# Fitting a minibinder to Nosema homeobox protein HD-11

A phenylalanine stands out from a helix near the N-terminus of HD-11, a homeobox protein from Nosema. Its ring lies at one end of a nonpolar stripe of leucines, alanines and valine, the surface that a 64-residue minibinder is modelled to cover. All structures and changes in binding described here are computed predictions, untested by measurement.

Target sequence: MNDIVYEAALGLLKLFYSNNESQTKRNKLQTSVLHSMFDITNYPSSSTQIDLSILLKMQIKSVKIWFQNARQQRRKKMSFKREKETGPYEMVDVPIPLILEKIREINKQQ

Starting binder sequence: SIEEAFERFRRAAYEIARDVGLPVDLEAYLDRETGEIRVRMRNLSDPSQPPKFLRYRVEKFMAQ

A model of the two together, with the target as the first chain:
Amino acid sequence: MNDIVYEAALGLLKLFYSNNESQTKRNKLQTSVLHSMFDITNYPSSSTQIDLSILLKMQIKSVKIWFQNARQQRRKKMSFKREKETGPYEMVDVPIPLILEKIREINKQQ
Amino acid sequence: SIEEAFERFRRAAYEIARDVGLPVDLEAYLDRETGEIRVRMRNLSDPSQPPKFLRYRVEKFMAQ
Repeated sequence: MNDIVYEAALGLLKLFYSNNESQTKRNKLQTSVLHSMFDITNYPSSSTQIDLSILLKMQIKSVKIWFQNARQQRRKKMSFKREKETGPYEMVDVPIPLILEKIREINKQQ
Repeated sequence: SIEEAFERFRRAAYEIARDVGLPVDLEAYLDRETGEIRVRMRNLSDPSQPPKFLRYRVEKFMAQ
């Protein structure tokens, strides 16, 4: 569970972007962070997806579609080993400090 | 204490802005008379935009 100060501080980013043009293409940072999140959980919670959309300057719909596509690609690679995923699943909250840590790590790799 | 809650918020806000690489000038202070954290946010990439102002009740961050 996030420290509430981090969630409140994300409101600053949301307001900062409210008058700015959103990025229309995924960049390398966005993709790398999303892959790092997918390694942690294939099913991020709605609040984690919102946090990611704000932190990565992406539309929330784009974040949702990215995870849907990633799960579909994983299923293709595992088609001989798994039954179809149609049952209930647990949504996972990823703490904002952990997302920030991944952003820092990826920025260092540049 | 309200000072500790303010410092936790201030640190989180600056950390997010730094790590994301926002072109922003943030000033935050604690208004003890109203119990509010007041933030001025200025977009450095577009100086023609007026600063944005936010207020948070510090009590919201004092949960244990």

The starting binder lays its first helix along target Val5, Tyr6, Ala9 and Leu13, and reaches across to target Leu100 and Arg104. A loop and the binder's strands gather around target Leu12, Leu15 and Phe16. Each variant is made from the best design so far and compared with it.

## Variant 1: Glu15Trp

Problem: What happens when Glu15, on the binder's first helix, becomes tryptophan?

Solution: The variant is less likely to bind, by the model. Glu15 hydrogen-bonds to target Tyr6, rests against Leu100 and forms a salt bridge with Arg104. Tryptophan lacks the negative charge for that bridge, a plausible cost, although the variant has no reliable pose in which to check. Glu15 stays.

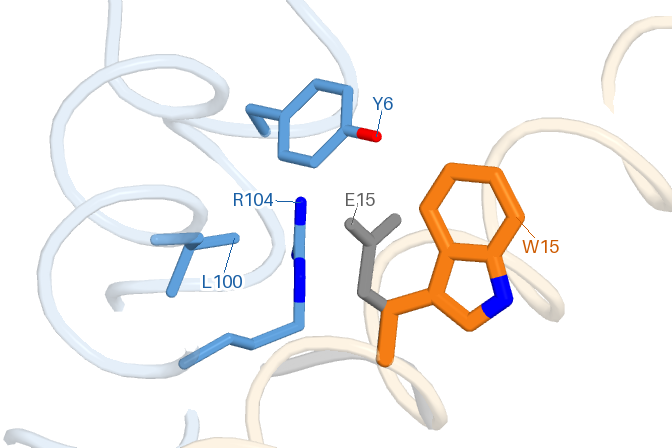
Glu15Trp laid onto the earlier pose, with the old side chain gray, the new one orange, and target Tyr6, Leu100 and Arg104 blue. Throughout, dashed lines are the polar contacts of just the one model drawn; the discussion ignores those that don't recur across predictions.

## Variant 2: Arg8Leu, Asn43Tyr and Lys52Leu

Problem: How does the binder fare with Arg8Leu in its first helix, Asn43Tyr in its second strand and Lys52Leu in its third?

Solution: Together the mutations are predicted to destabilize the complex, and none is kept. Binder Arg8 pairs with target Asp3, Asn43 hydrogen-bonds to target Asn20, and Lys52 to the backbone of target Leu15. Losing polar links may outweigh any added nonpolar surface, but the new arrangement is uncertain and no single mutation can be blamed.

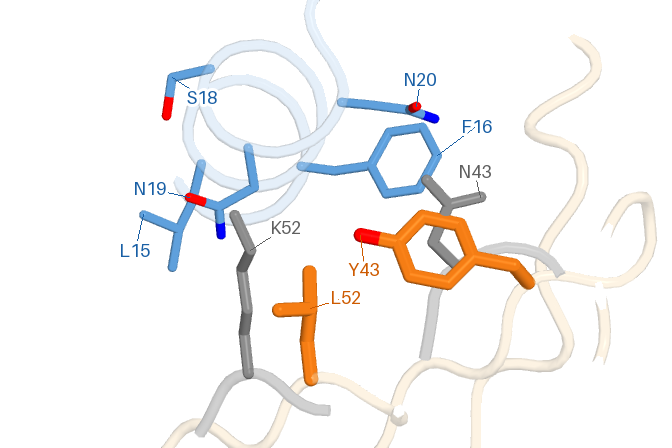
Lys52Leu and Asn43Tyr beside target Leu15, Phe16 and Asn20.

## Variant 3: Leu22Lys

Problem: What does lysine do in place of Leu22, in the loop after the binder's first helix?

Solution: By the model, binding becomes less likely. Leu22 nestles among target Leu13, Phe16 and Tyr17. The variant cannot be placed with confidence, but a charged group is probably a poor match for these largely nonpolar neighbours. The leucine is retained.

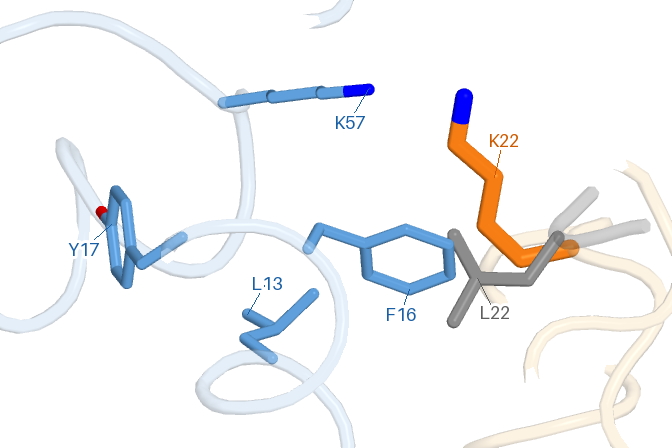
Leu22Lys with target Leu13, Phe16, Tyr17 and Lys57.

## Variant 4: Ile16Phe

Problem: Ile16 on the binder's first helix becomes phenylalanine. What follows?

Solution: The predicted effect is a less stable complex, so the mutation is dropped. Ile16 sits centrally, surrounded by target Tyr6, Ala9, Leu10, Leu13 and Leu100. A rigid ring may be too large for this space, though no dependable structure shows where it would go.

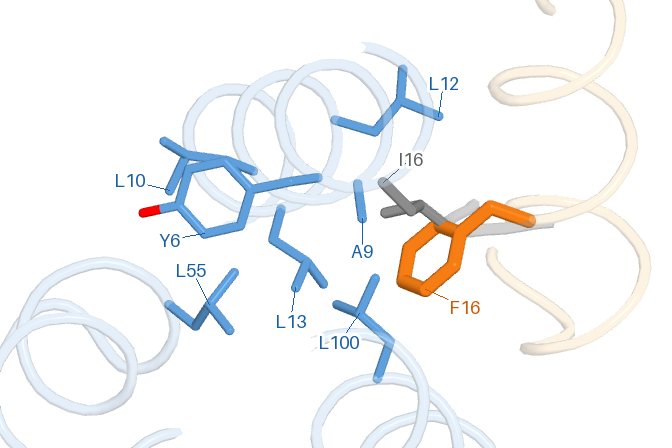
Ile16Phe among target Tyr6, Ala9, Leu10, Leu13 and Leu100.

## Variant 5: Glu15Leu

Problem: How does leucine compare with glutamate at binder position 15?

Solution: Glu15Leu leaves the design less likely to bind, by the model, and is set aside. Leucine could in principle lie against target Leu100, but its side chain cannot replace the polar bonds to target Tyr6 and Arg104. Its actual contacts are unresolved.

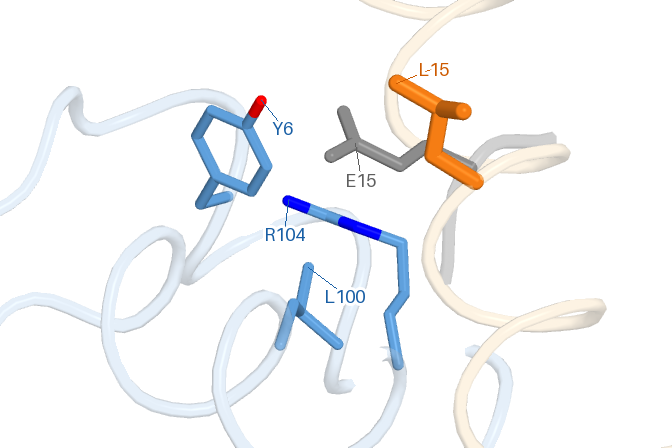
Glu15Leu overlaid on the earlier pose, near target Tyr6, Leu100 and Arg104.

## Variant 6: Leu22Met

Problem: What if the binder's loop carries methionine instead of Leu22?

Solution: This mutation is predicted to destabilize the complex and is not kept. Methionine is nonpolar, yet no clear pose shows it taking leucine's place against target Leu13, Phe16 and Tyr17. Lysine and methionine are both unbranched and flexible, which suggests that leucine's shape matters along with its lack of charge.

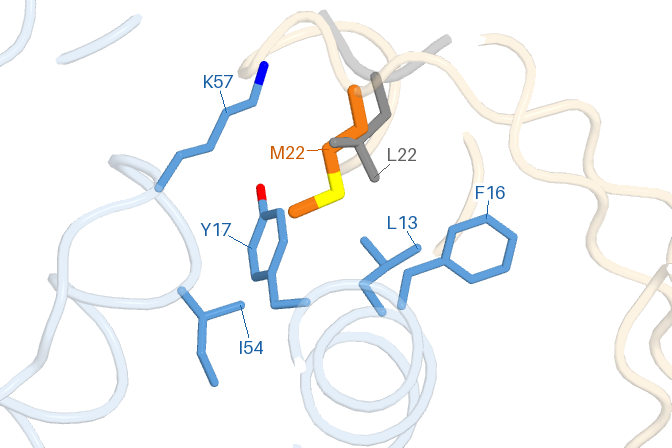
Leu22Met next to target Leu13, Phe16 and Tyr17.

## Variant 7: Ile16Val

Problem: What is the effect of shortening binder Ile16 to valine?

Solution: The model rates the variant less likely to bind, and Ile16 remains. With one carbon fewer, valine may fill the space between target Tyr6, Ala9, Leu10, Leu13 and Leu100 less well in this version of the binder. The placement is too uncertain to confirm that.

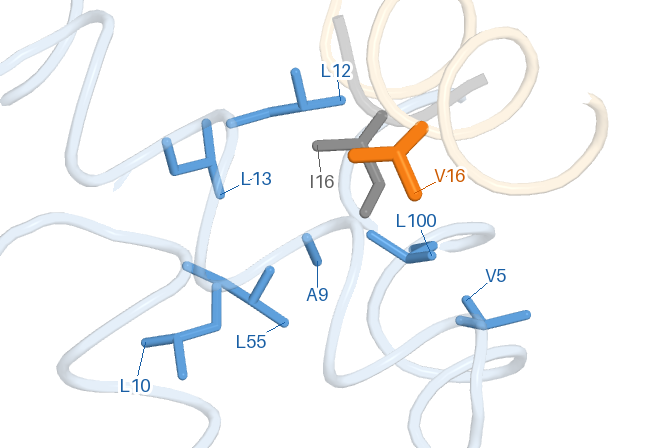
Ile16Val facing target Ala9, Leu10, Leu13 and Leu100.

## Variant 8: Glu15Met

Problem: How does the design respond to methionine in place of binder Glu15?

Solution: The complex is predicted to lose stability, and the mutation is discarded. No trustworthy pose emerges. Tryptophan, leucine and methionine all remove the carboxylate that engages target Tyr6 and Arg104, so the starting design appears to value that polar group over extra nonpolar surface.

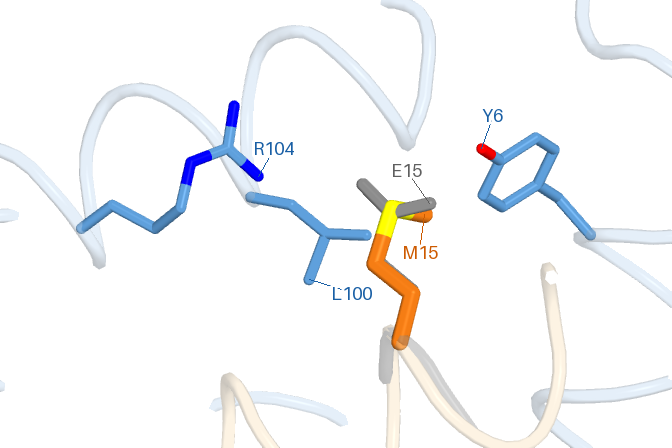
Glu15Met superimposed on the earlier pose, with target Tyr6, Leu100 and Arg104.

## Variant 9: Met41Tyr

Problem: Met41, on the binder's second strand, becomes tyrosine. Which way does the prediction move?

Solution: Binding is less likely, by the model, so the methionine stays. Met41 lies against target Leu12, Leu15 and Phe16. Tyrosine's contacts cannot be established, but its broad ring may need more room than there is between the strand and the target helix.

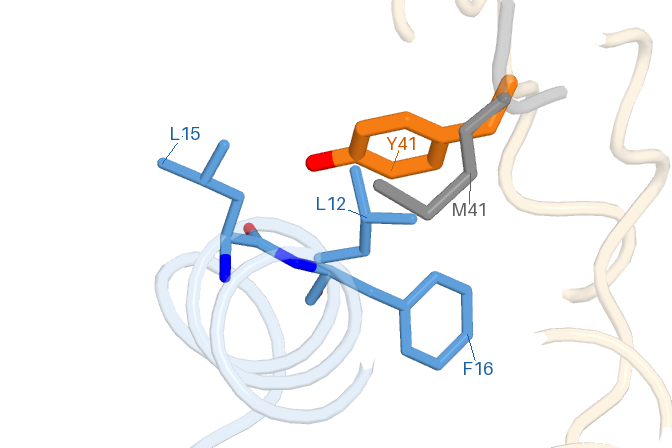
Met41Tyr opposite target Leu12, Leu15 and Phe16.

## Variant 10: Ala12Trp

Problem: What comes of replacing Ala12 on the binder's first helix with tryptophan?

Solution: Ala12Trp is predicted to destabilize the complex and is not carried forward. The alanine methyl group touches target Val5 and Tyr6, implying that the helices run close together here. Tryptophan could force them apart, though the model settles on no firm arrangement.

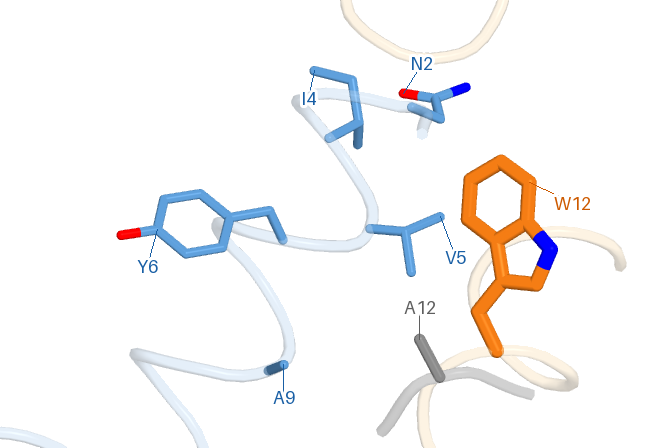
Ala12Trp alongside target Val5, Tyr6 and Ala9.

## Variant 11: Pro23Arg

Problem: How does arginine serve in place of Pro23 in the binder's loop?

Solution: It makes the design less likely to bind, by the model, and the starting sequence remains the best design so far. Pro23 touches target Phe16, while the arginine's position is undetermined. Proline restricts backbone motion, so replacing it may loosen the loop.

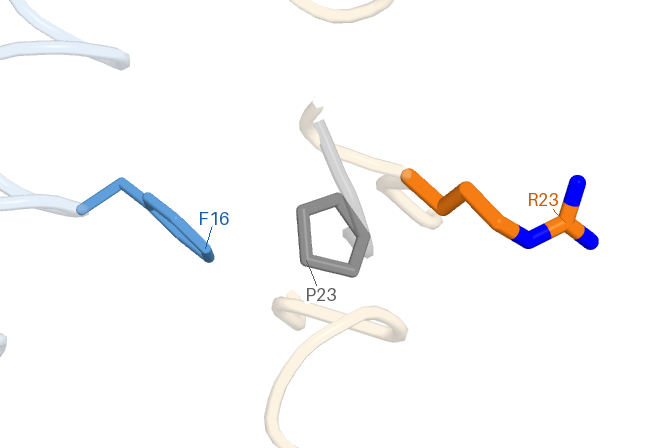
Pro23Arg laid onto the earlier pose beside target Phe16.

## Variant 12: Ala17Phe

Problem: What happens when Ala17, on the binder's first helix, becomes phenylalanine?

Solution: The mutation is predicted to stabilize the complex, and this variant becomes the best design so far. Ala17 has no consistent contact with the target, whereas Phe17 reaches target Leu12, Leu13 and Phe16. The ring probably fills a vacant space and shields these nonpolar side chains from water.

The surrounding interface adjusts. Binder Val39 now meets target Leu12, and binder Asn43 rests against target Asn20. Binder Phe9, Val20 and Pro23 lose their hold on target Ala9, Leu13 and Phe16, respectively. Unlike the large side chains tried at binder positions 12, 16 and 41, this one goes where the original residue was not already touching the target.

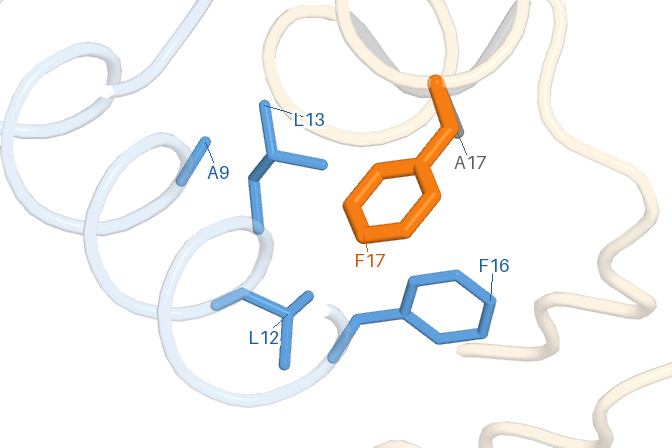
Ala17Phe with target Ala9, Leu12, Leu13 and Phe16.

## Variant 13: Val20Thr

Problem: With Phe17 in place, what does threonine do at Val20 of the binder's first helix?

Solution: The variant is less likely to bind, by the model, and Val20 is kept. Valine only grazes target Leu13, Tyr17, Arg26 and Leu55, and threonine just brushes Leu13 and Leu55. Target Leu12 gains contact with binder Tyr56 and loses it with Met41. These shifts explain little, though a hydroxyl may be unwelcome near the leucines.

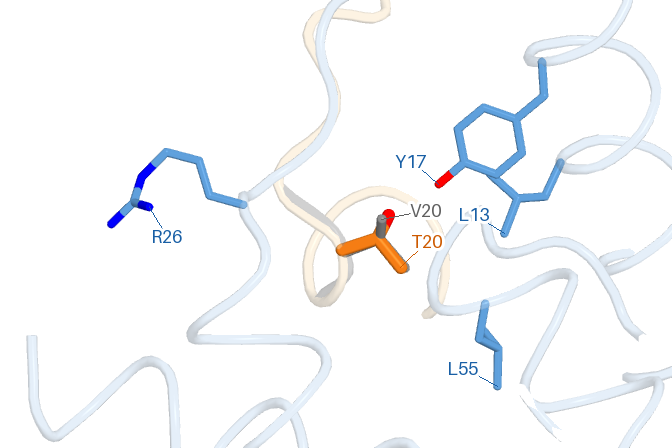
Val20Thr near target Leu13, Tyr17, Arg26 and Leu55.

## Variant 14: Val24Leu

Problem: What results from lengthening Val24, on the binder's first strand, to leucine?

Solution: The model predicts a destabilized complex, so valine stays. Either side chain touches target Phe16, but with leucine, binder Phe17 loses that residue and binder Glu15 parts from target Leu100 and Arg104. Binder Tyr56 and Phe61 gain contact with target Leu12 and Ile4, respectively. The longer side chain may nudge the binder into a poorer fit.

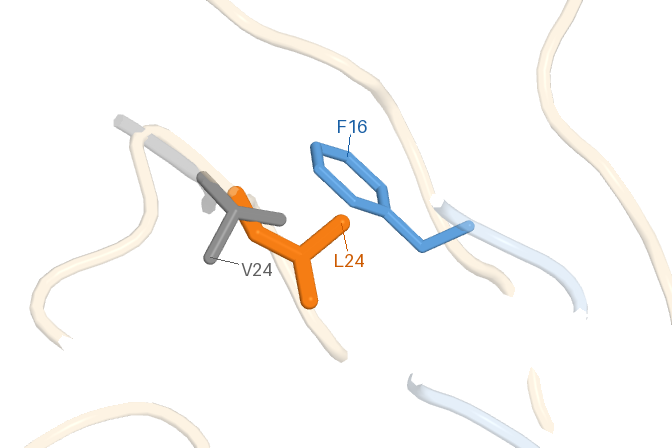
Val24Leu beside target Phe16.

## Variant 15: Leu54Lys

Problem: How does the design fare when Leu54, on the binder's third strand, becomes lysine?

Solution: It is more likely to bind, by the model, and Lys54 joins Phe17 in the best design so far. Leu54 lies against target Leu12 and Leu15, while lysine keeps the Leu12 contact. Nearby, binder Lys52 gains hydrogen bonds to target Ser18 and to the backbone of target Leu15 and Phe16. Binder Asn43 no longer rests on target Asn20.

Lysine's hydrocarbon stem can cover a leucine while its charged tip stays in water. The benefit may be indirect, with the strand settling so that Lys52 can make its polar bonds.

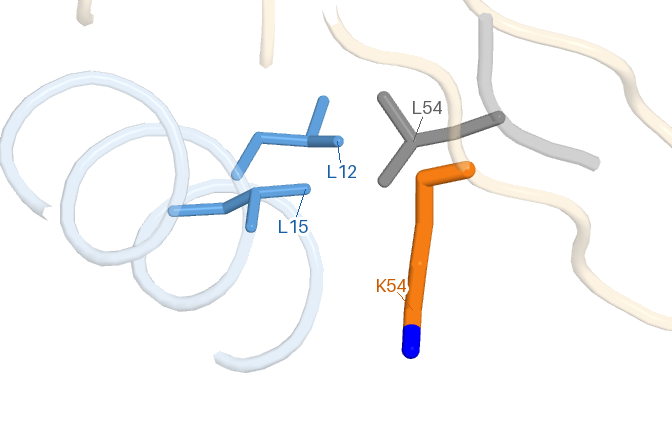
Leu54Lys with target Leu12 and Leu15.

## Variant 16: Val24Leu

Problem: What does Val24Leu do in a binder that now carries Lys54?

Solution: It is again predicted to destabilize the complex and is left out. Leucine touches target Phe16 as valine does, and nothing changes elsewhere, so the contacts do not explain the result. The repeated outcome suggests a preference for valine itself, whose branching close to the backbone generally suits strands.

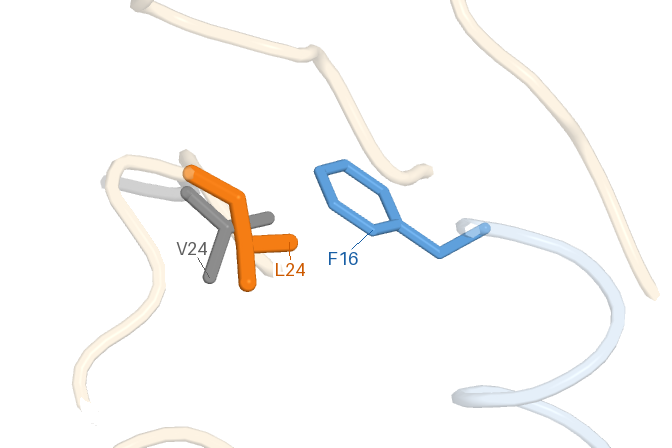
Val24Leu and the ring of target Phe16.

## Variant 17: Phe9Lys

Problem: What is the effect of lysine in place of Phe9 on the binder's first helix?

Solution: By the model, the variant is far less likely to bind, and Phe9 is retained. The ring covers target Val5, Ala8 and Leu12, and with lysine no credible pose is found. The mutation probably both removes broad nonpolar packing and brings a charge into a patch that offers it no partner.

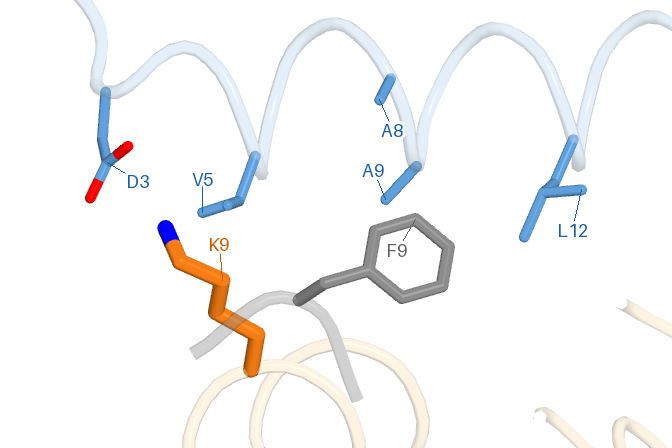
Phe9Lys placed on the earlier pose, with target Val5, Ala8 and Leu12.

## Variant 18: Ile16Val, Met41Ala and Tyr56Phe

Problem: What happens when the binder combines Ile16Val in its first helix, Met41Ala in its second strand and Tyr56Phe in its third?

Solution: The combination is predicted to stabilize the complex, and all three mutations are kept. Val16 retains target Ala9 and Leu10 and trades Leu100 for Leu13. Ala41 touches target Phe16 but gives up methionine's contacts with Leu12 and Leu15. Phe56 still lies against target Ala8 and Leu12, without tyrosine's hydrogen bond to the Ala8 backbone.

Elsewhere, binder Asp19, Val20 and Lys52 gain contact with target Leu100, Leu13 and Phe16, respectively. Binder Glu15 loses target Leu100 and its salt bridge to Arg104, and binder Leu22 leaves target Tyr17.

Smaller side chains may let the surfaces settle together around binder Phe17, but no one mutation can take the credit. Ile16Val alone is unfavourable in the starting design, so either its effect depends on its neighbours or the other mutations outweigh its cost.

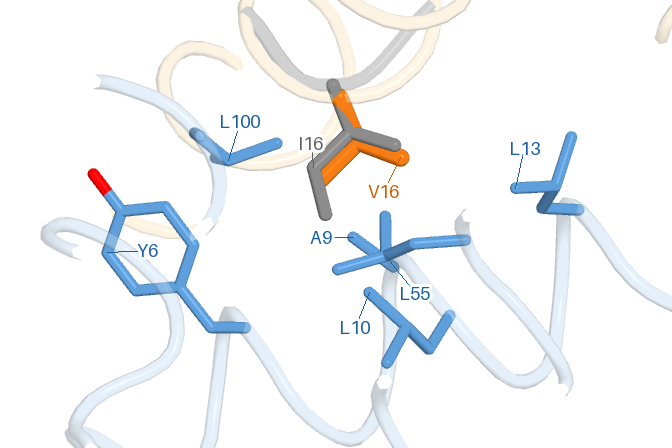
Ile16Val among target Ala9, Leu10, Leu13 and Leu100.

## The design with Ile16Val, Ala17Phe, Met41Ala, Leu54Lys and Tyr56Phe

Variant 18 is the best design overall. By the model, it is far more likely to bind than the starting design, and its interface is predicted with confidence.

Final binder sequence: SIEEAFERFRRAAYEVFRDVGLPVDLEAYLDRETGEIRVRARNLSDPSQPPKFKRFRVEKFMAQ

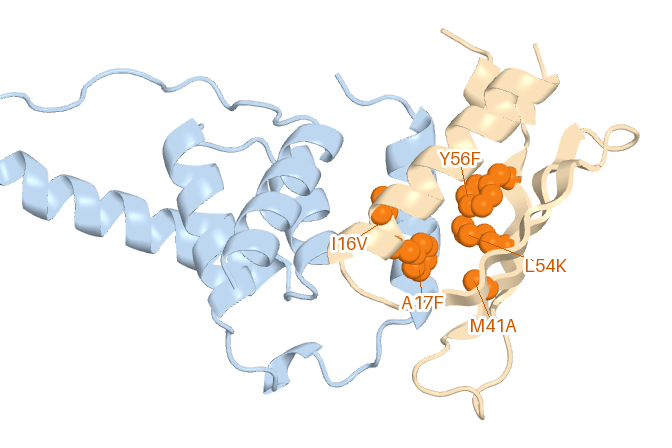
The whole final complex, with the target pale blue, the binder pale orange and the side chains that differ from the start as orange spheres.

## What HD-11 wants from a binder

The predictions favor nonpolar cover along the target helix from Ile4 to Phe16. Binder Phe9 spans target Val5, Ala8 and Leu12, and binder Phe17 continues over target Leu12, Leu13 and Phe16. Single mutations support both rings. Binder Phe56 and Phe61 add aromatic surface around target Ala8.

Around these rings, the model prefers compact binder side chains: alanine at 12, isoleucine or valine at 16 depending on context, valine at 20 and 24, and leucine at 22. Alanine serves at 41 in the final combination.

Charged residues are favored along the margins. Binder Arg8 and Asp19 pair with target Asp3 and Arg104, binder Glu15 hydrogen-bonds to target Tyr6, and binder Lys52 and Lys54 lie against target Leu15.

The predictions argue against bulky rings at binder positions 12, 16 and 41, nonpolar replacements for Glu15, threonine at 20, and positive charge at 22, at 23 and especially at 9.